The target is an ABC transporter permease from Priestia megaterium, or possibly one domain of it.

Target sequence: MRMNKIDRHKERMITIKKDGVYSLVATIGFLPNDTTVDYRARVEIRVNGTAVIAIDNDFFGGNTIFVNVVSVSTIYNLEKGDRVEVFAESNVDGTIVTTENVSHFEAARFPSPSE

Starting minibinder sequence: MEEEEEFDLEGSEEAFRRIRSLMGEKQKVKEELEKAQEEGDYEKVEEKQYQLKVIRRLITELMKNQPEYYRI

A model of the two together, with the target as the first chain:
Amino acid sequence: MRMNKIDRHKERMITIKKDGVYSLVATIGFLPNDTTVDYRARVEIRVNGTAVIAIDNDFFGGNTIFVNVVSVSTIYNLEKGDRVEVFAESNVDGTIVTTENVSHFEAARFPSPSE
Amino acid sequence: MEEEEEFDLEGSEEAFRRIRSLMGEKQKVKEELEKAQEEGDYEKVEEKQYQLKVIRRLITELMKNQPEYYRI
């Protein structure tokens, strides 16, 4: 199985500059090569290549001619130097839509009272 | 002051609480969606998908108003 991602390491991964509590949202637009089949898409947020801190799977019916959007969100305590990445996977071949209105990774830092 | 973000602890704490609440609601709606899918209740599936879209937009609007908002 192969899935195109938003694939420049700089755009797909961030290195955390300040300790804090982060709200994280990853949104991935996916367009299957064959629009007549049912499929699934999975999006994950990972920290340091090893910890999956958010995951969601969505199922889509065939005959969709529009880009389908899979989104995952979480709140997580992150430390300076943490690397946060978005991974996407599907059971079918397709394209991740790279326009900034469709696929993006967003973060907001809140000062952490516990730190 | 008007050209630089002003740190507003009360506003930031309120936004954080609302985001946490919205993420909890998102999880609840997601579970309802999964149940509707298993039951084949596609009117409910469509309703829950729309609710998730609205919740996501609310979360991201609150995030965009924070002084330390980043988009990658």
């Amino acid at each position: 199985m192969r899935m195109n991602k938003i694939d420049r390491h700089k755009e797909r991964m961030i290195t955390i500059k300040k300790d804090g509590v982060y709200s994280l949202v990853a949104t991935i637009g996916f367009l299957p090569n064959d629009t007549t089949v049912d499929y699934r898409a999975r999006v994950e947020i990972r920290v340091n290549g090893t910890a999956v801190i958010a995951i969601d799977n969505d199922f889509f019916g065939g005959n969709t001619i529009f880009v389908n959007v899979v989104s995952v969100s979480t709140i997580y305590n992150l430390e300076k130097g943490d690397r946060v990445e978005v991974f996407a996977e599907s059971n079918v071949d397709g394209t991740i839509v790279t326009t900034e209105n469709v696929s993006h990774f967003e973060a907001a830092r809140f000062p952490s009272p516990s730190e | 002051m008007e050209e630089e973000e002003e740190f507003d602890l009360e506003g930031s704490e309120e936004a954080f609480r609302r985001i946490r609440s919205l993420m909890g609601e998102k999880q609840k709606v997601k579970e309802e969606l999964e149940k509707a899918q298993e039951e084949g209740d596609y009117e409910k599936v469509e309703e829950k998908q729309y609710q998730l879209k609205v919740i996501r937009r609310l979360i991201t609007e609150l995030m965009k108003n924070q002084p330390e908002y980043y988009r990658i």

All structures and binding outcomes described here come from computation rather than from experimental measurement.

The first candidate carries Phe7Trp, in a binder loop where the phenylalanine makes no lasting contact with the target. The edit is predicted to leave the binder holding the target more tightly than the starting design does. The tryptophan rests against the target's Pro111, probably because its larger ring system reaches a nonpolar surface that the phenyl ring could not hold. Trp7 is carried forward.

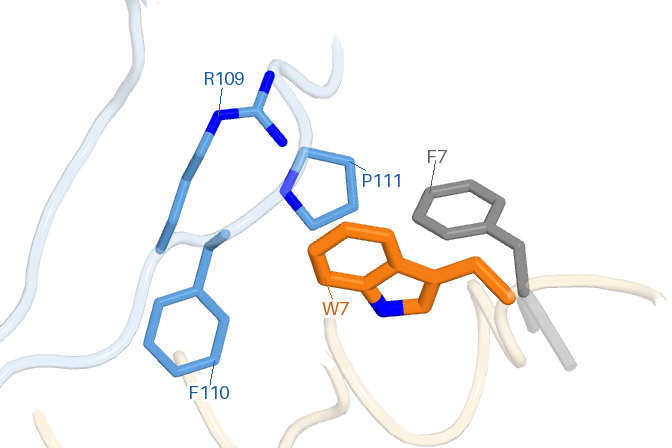
Close-up of Phe7Trp with target residues Arg109, Phe110 and Pro111, showing the old side chain in gray, the new one in orange and the target's residues in blue. Throughout, dashed lines are the polar contacts of just the one model drawn; the description keeps to bonds found in a majority of the models.

Tyr70Gln alters the binder's C-terminal strand, where the tyrosine lies against the target's Ala107 and pairs with it through a backbone hydrogen bond. Predicted affinity is diminished relative to the best design so far. The glutamine keeps the backbone bond and meets target Ile14, but gives up the packing on Ala107. Binder Ile72 gains contact with target Met13, while binder Glu68 loses its backbone bond to target Arg109 and binder Lys30 its packing against target Asp56. The aromatic ring may help seat the strand in a way that a flexible polar side chain cannot.

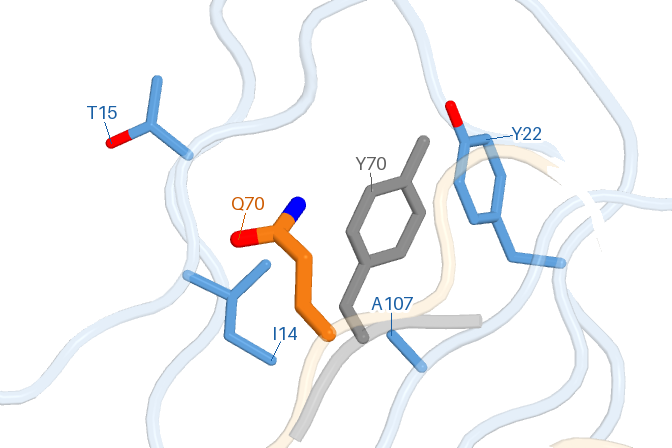
Close-up of Tyr70Gln with target residues Ile14, Thr15, Tyr22 and Ala107.

Glu68Leu lies in the loop leading into that strand. The glutamate forms salt bridges with the target's Lys18 and Arg109, and also lies along Arg109 and bonds to its backbone. This candidate's computed binding is far weaker than that of the best design so far. No reliable bound arrangement emerges, so the leucine's contacts cannot be described. The likely cause is that a hydrophobic side chain offers no counter-charge to this basic patch, removing an anchor at the start of the strand.

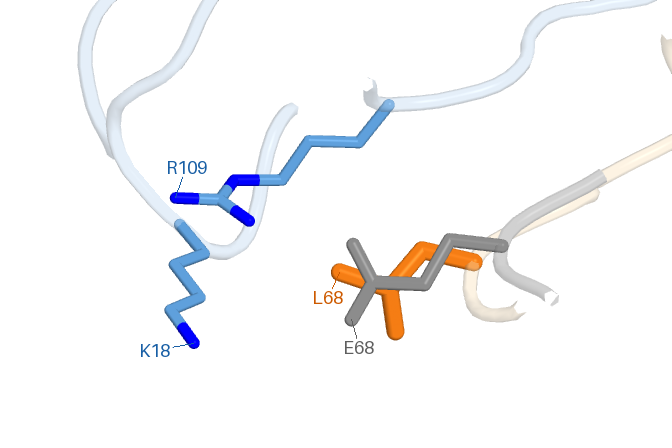
Close-up of Glu68Leu with target residues Lys18 and Arg109.

Lys26Pro replaces a lysine in the binder's first helix that hydrogen-bonds to the backbone of target Ser71. Introducing it decreases the predicted affinity. The proline has no persistent target contact. Binder Arg56 takes over the bond to Ser71 and touches target Val72, and binder Ile72 meets target Met13, but these gains evidently do not compensate. Proline lacks both the lysine's amino group and a backbone NH, so the cost may combine a lost interaction with a distorted helix.

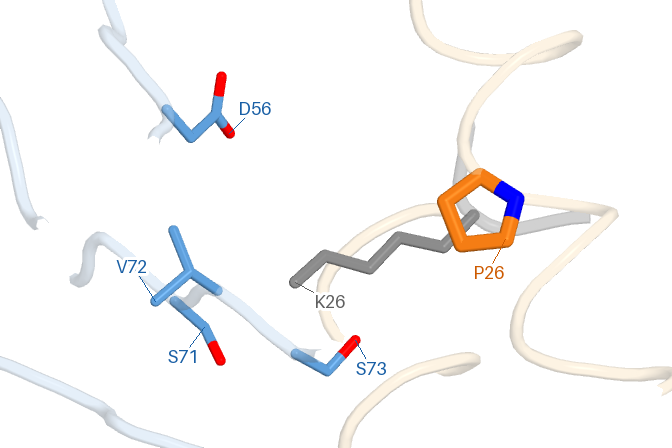
Close-up of Lys26Pro with target residues Asp56, Ser71, Val72 and Ser73.

Gln37Arg sits farther along the same helix, where the glutamine contacts target Phe59 and hydrogen-bonds to its backbone. In the model, the edit seems not to matter for binding. The arginine stays against Phe59 and forms a salt bridge with target Asp58, but the bond to the backbone is gone. One polar interaction appears to have been traded for another of similar value, and Gln37 is retained.

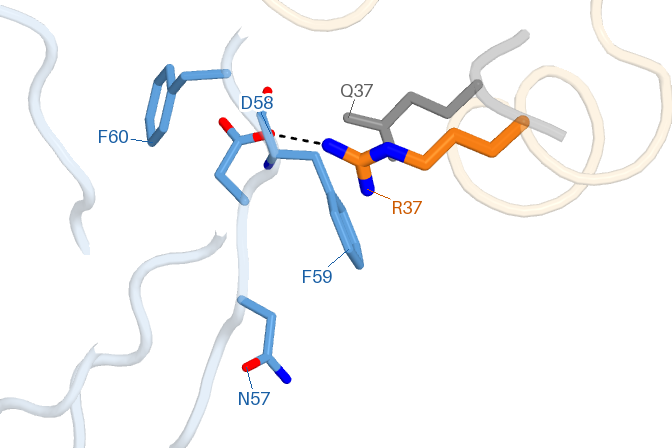
Close-up of Gln37Arg with target residues Asn57, Asp58, Phe59 and Phe60.

Tyr69Phe removes the hydroxyl from a binder strand residue that both leans on target Glu106 and hydrogen-bonds to it. The edit is expected to leave the binder holding the target less tightly than the best design so far. The ring still touches Glu106, but the hydrogen bond is lost. Binder Arg71 gains a salt bridge with Glu106 while leaving target His104, and binder Lys30 loses its bond to the backbone of target Asn57. The hydroxyl thus seems to be a useful partner for the carboxylate, one that the new salt bridge does not replace.

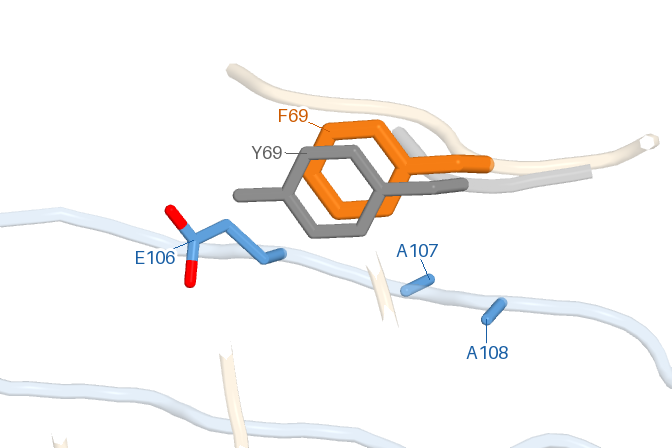
Close-up of Tyr69Phe with target residues Glu106, Ala107 and Ala108.

Lys64Ala shortens a residue in the binder's second helix that only grazes target Glu106. Computed affinity falls below that of the best design so far. The alanine makes no sustained contact with the target. So small a change in contacts does not explain the result well, although a positive charge near Glu106 could help without forming a close pair.

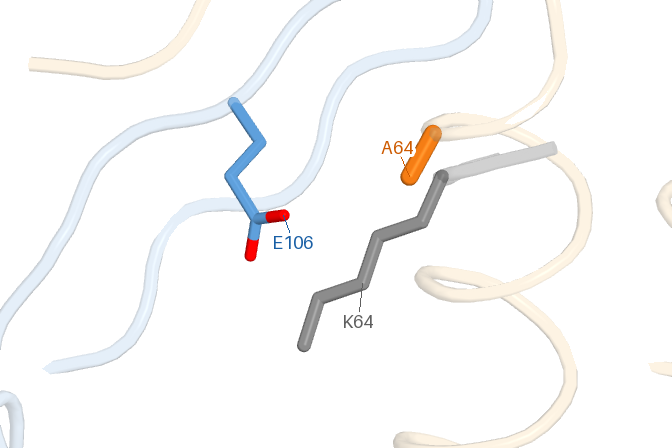
Close-up of Lys64Ala with target residue Glu106.

Ile72Trp changes the binder's C-terminal residue, which contacts the target's Arg12, Ile14 and Phe105 and pairs with the backbone of Phe105. Modelled binding for this candidate is stronger than that of the best design so far. The tryptophan keeps Ile14, Phe105 and the backbone bond, leaves Arg12, and extends to target Ala107, against which binder Tyr70 no longer packs. The broad indole probably covers this hydrophobic patch more fully than isoleucine does. Trp72 is carried forward together with Trp7.

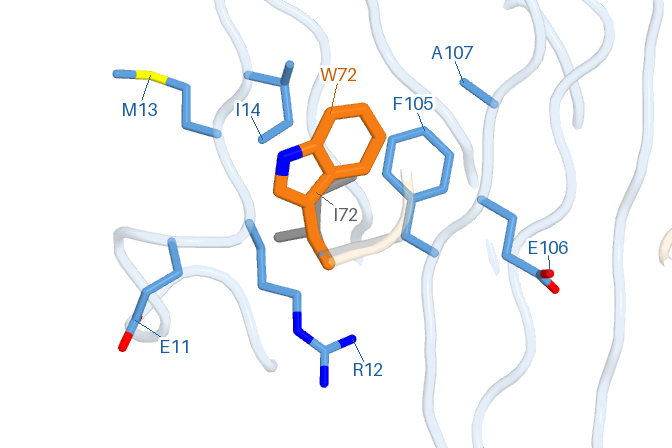
Close-up of Ile72Trp with target residues including Arg12, Ile14, Phe105 and Ala107.

Tyr69Val returns to the strand tyrosine whose ring and hydroxyl both engage target Glu106. Introducing it sharply decreases the predicted affinity, and the complex can no longer be modelled with confidence. Valine generally suits a strand, but it has neither the hydroxyl nor the ring's reach. Taken with the smaller loss for phenylalanine, this suggests that both parts of the tyrosine contribute.

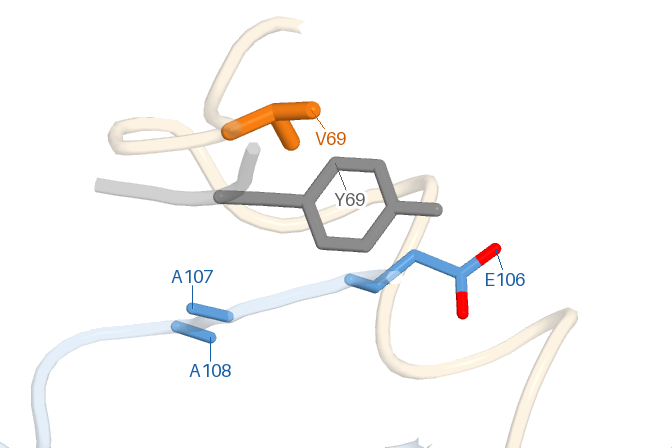
Close-up of Tyr69Val with target residues Glu106, Ala107 and Ala108.

Phe16Leu affects the first helix, where the phenylalanine nestles among the target's Val21, Ile75 and Phe110. The edit seems to make little difference to computed binding. The leucine no longer reaches Val21 but keeps Ile75 and Phe110, so a somewhat smaller aliphatic side chain apparently serves this nonpolar site about as well. Phe16 stays in the design.

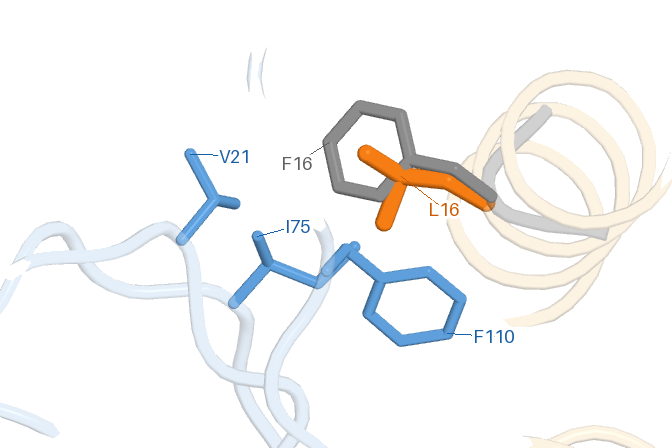
Close-up of Phe16Leu with target residues Val21, Ile75 and Phe110.

Phe16Trp places a larger ring at the same site, again replacing the phenylalanine that touches target Val21, Ile75 and Phe110. The binder is predicted to hold the target less tightly than the best design so far. The tryptophan retains only Phe110, and binder Ile19 loses contact with target Ser23. Since leucine is tolerated, the site probably needs a hydrophobic group that fits against both Ile75 and Phe110, and the indole may be too bulky to do so.

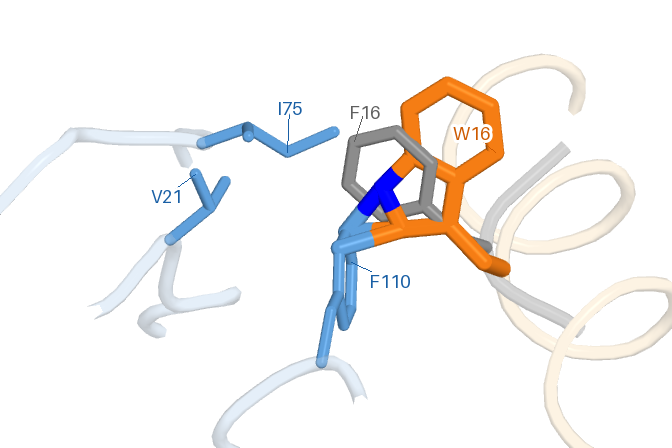
Close-up of Phe16Trp with target residues Val21, Ile75 and Phe110.

Leu9Phe lies at the start of the first helix, where the leucine touches target Pro111. Predicted affinity stays about level with that of the best design so far. The phenylalanine makes the same contact and finds no new partner, which suggests that either hydrophobic side chain is adequate here. Leu9 is kept.

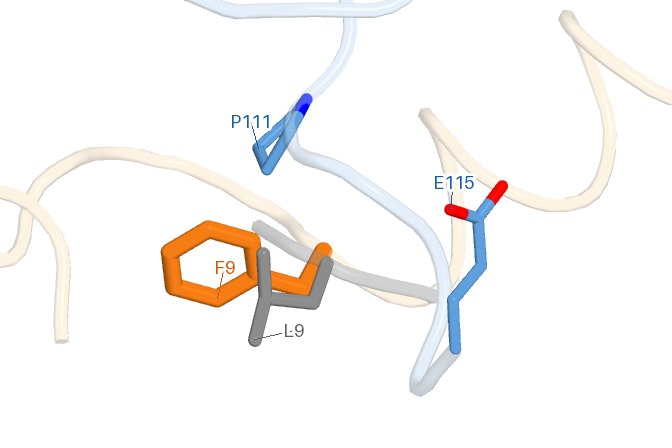
Close-up of Leu9Phe with target residues Pro111 and Glu115.

Ala15Val enlarges a first-helix residue that just brushes target Phe110. This candidate's computed binding is weaker than that of the best design so far. The valine makes fuller contact with Phe110, but binder Leu9 loses its hold on target Pro111. The added bulk may displace the neighboring part of the binder, and a beta-branched residue is also less suited to a helix than alanine is.

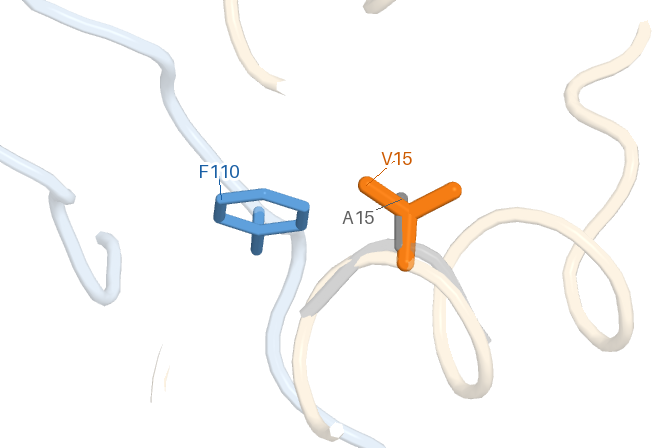
Close-up of Ala15Val with target residue Phe110.

Gln49Arg is in the second helix, at a position with no consistent target contact. Introducing it increases the predicted affinity over the best design so far. The arginine forms a salt bridge with target Asp58, hydrogen-bonds to the backbone of target Phe59 and lies against target Phe60. Binder Gln37 also gains a hydrogen bond to Asp58, while binder Ile19 loses contact with target Ser23. A long cationic side chain seems well matched to this acidic and aromatic stretch, and unlike Gln37Arg, this edit sacrifices no existing bond at its own position. Arg49 is carried forward with both tryptophans.

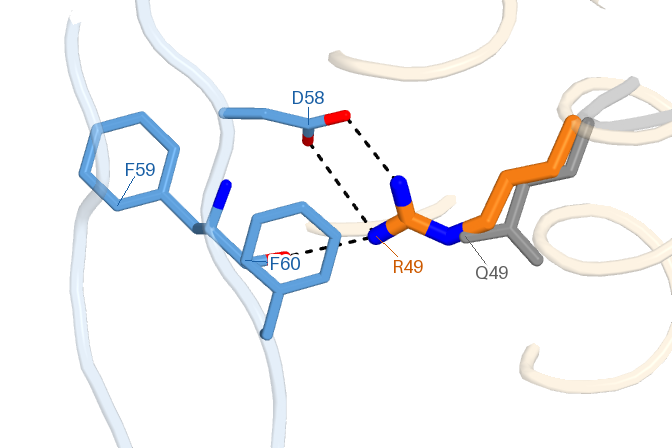
Close-up of Gln49Arg with target residues Asp58, Phe59 and Phe60.

Arg20Ala truncates a first-helix arginine that rests against target Ile75. The edit appears to have little effect on predicted binding. The alanine only skims Ile75, so the arginine's contact probably contributes little, perhaps because binder Phe16 and Met23 also cover that residue. The edit is not carried forward.

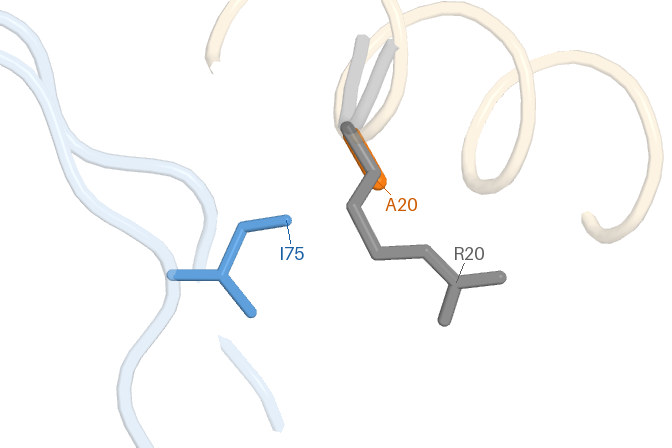
Close-up of Arg20Ala with target residue Ile75.

Arg20Gln replaces the same arginine, which contacts target Ile75, with a neutral polar residue. The binder is expected to hold the target about as tightly as the best design so far. The glutamine maintains the contact with Ile75. Together with the alanine result, this implies that neither charge nor length matters much here, and Arg20 remains.

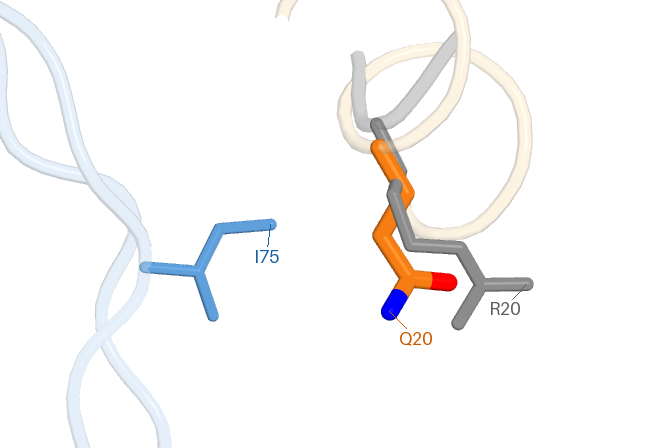
Close-up of Arg20Gln with target residue Ile75.

The best design overall is Phe7Trp + Gln49Arg + Ile72Trp. Its interface is modelled with confidence, and it is predicted to bind far more strongly than the starting design.

Final sequence: MEEEEEWDLEGSEEAFRRIRSLMGEKQKVKEELEKAQEEGDYEKVEEKRYQLKVIRRLITELMKNQPEYYRW

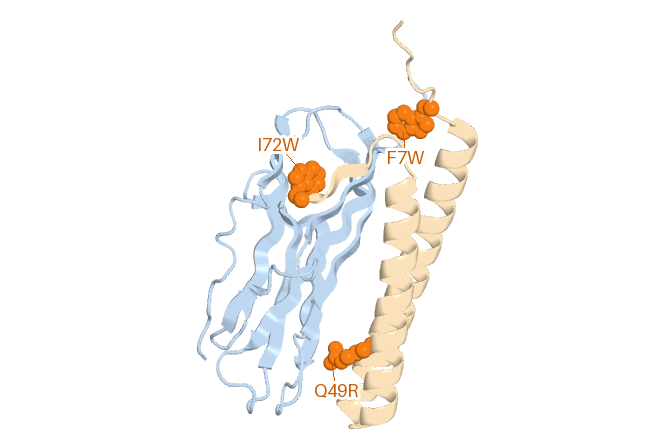
The whole final complex, with the target in pale blue, the binder in pale orange and the side chains that differ from the start as orange spheres.

The predictions favor a binder whose C-terminal segment pairs with the backbone of the target's Phe105, Ala107 and Arg109 and matches the side chains along that strand. This calls for an acidic residue at binder position 68, facing target Lys18 and Arg109, and a tyrosine at 69, offering both ring and hydroxyl to target Glu106. Tyrosine is preferred to glutamine at 70, and a large aromatic at 72 suits target Ile14, Phe105 and Ala107. The largest predicted losses come from placing an aliphatic residue at 68 or 69.

On the target's nonpolar surface around Ile75, Phe110 and Pro111, the predictions favor hydrophobic binder residues of the appropriate size: tryptophan at 7, leucine or phenylalanine at 9 and 16, and a small residue at 15. Binder position 20 is permissive. Near target Asp58, Phe59 and Phe60, they favor arginine at binder position 49, with glutamine sufficient at 37. Binder Met23 and Met63 supply further packing, and Lys30 pairs with target Asp56 and Asp58, although no edit tests these residues. The predictions argue against extra bulk at binder positions 15 and 16, proline in place of the helical Lys26, and trimming Lys64 beside target Glu106.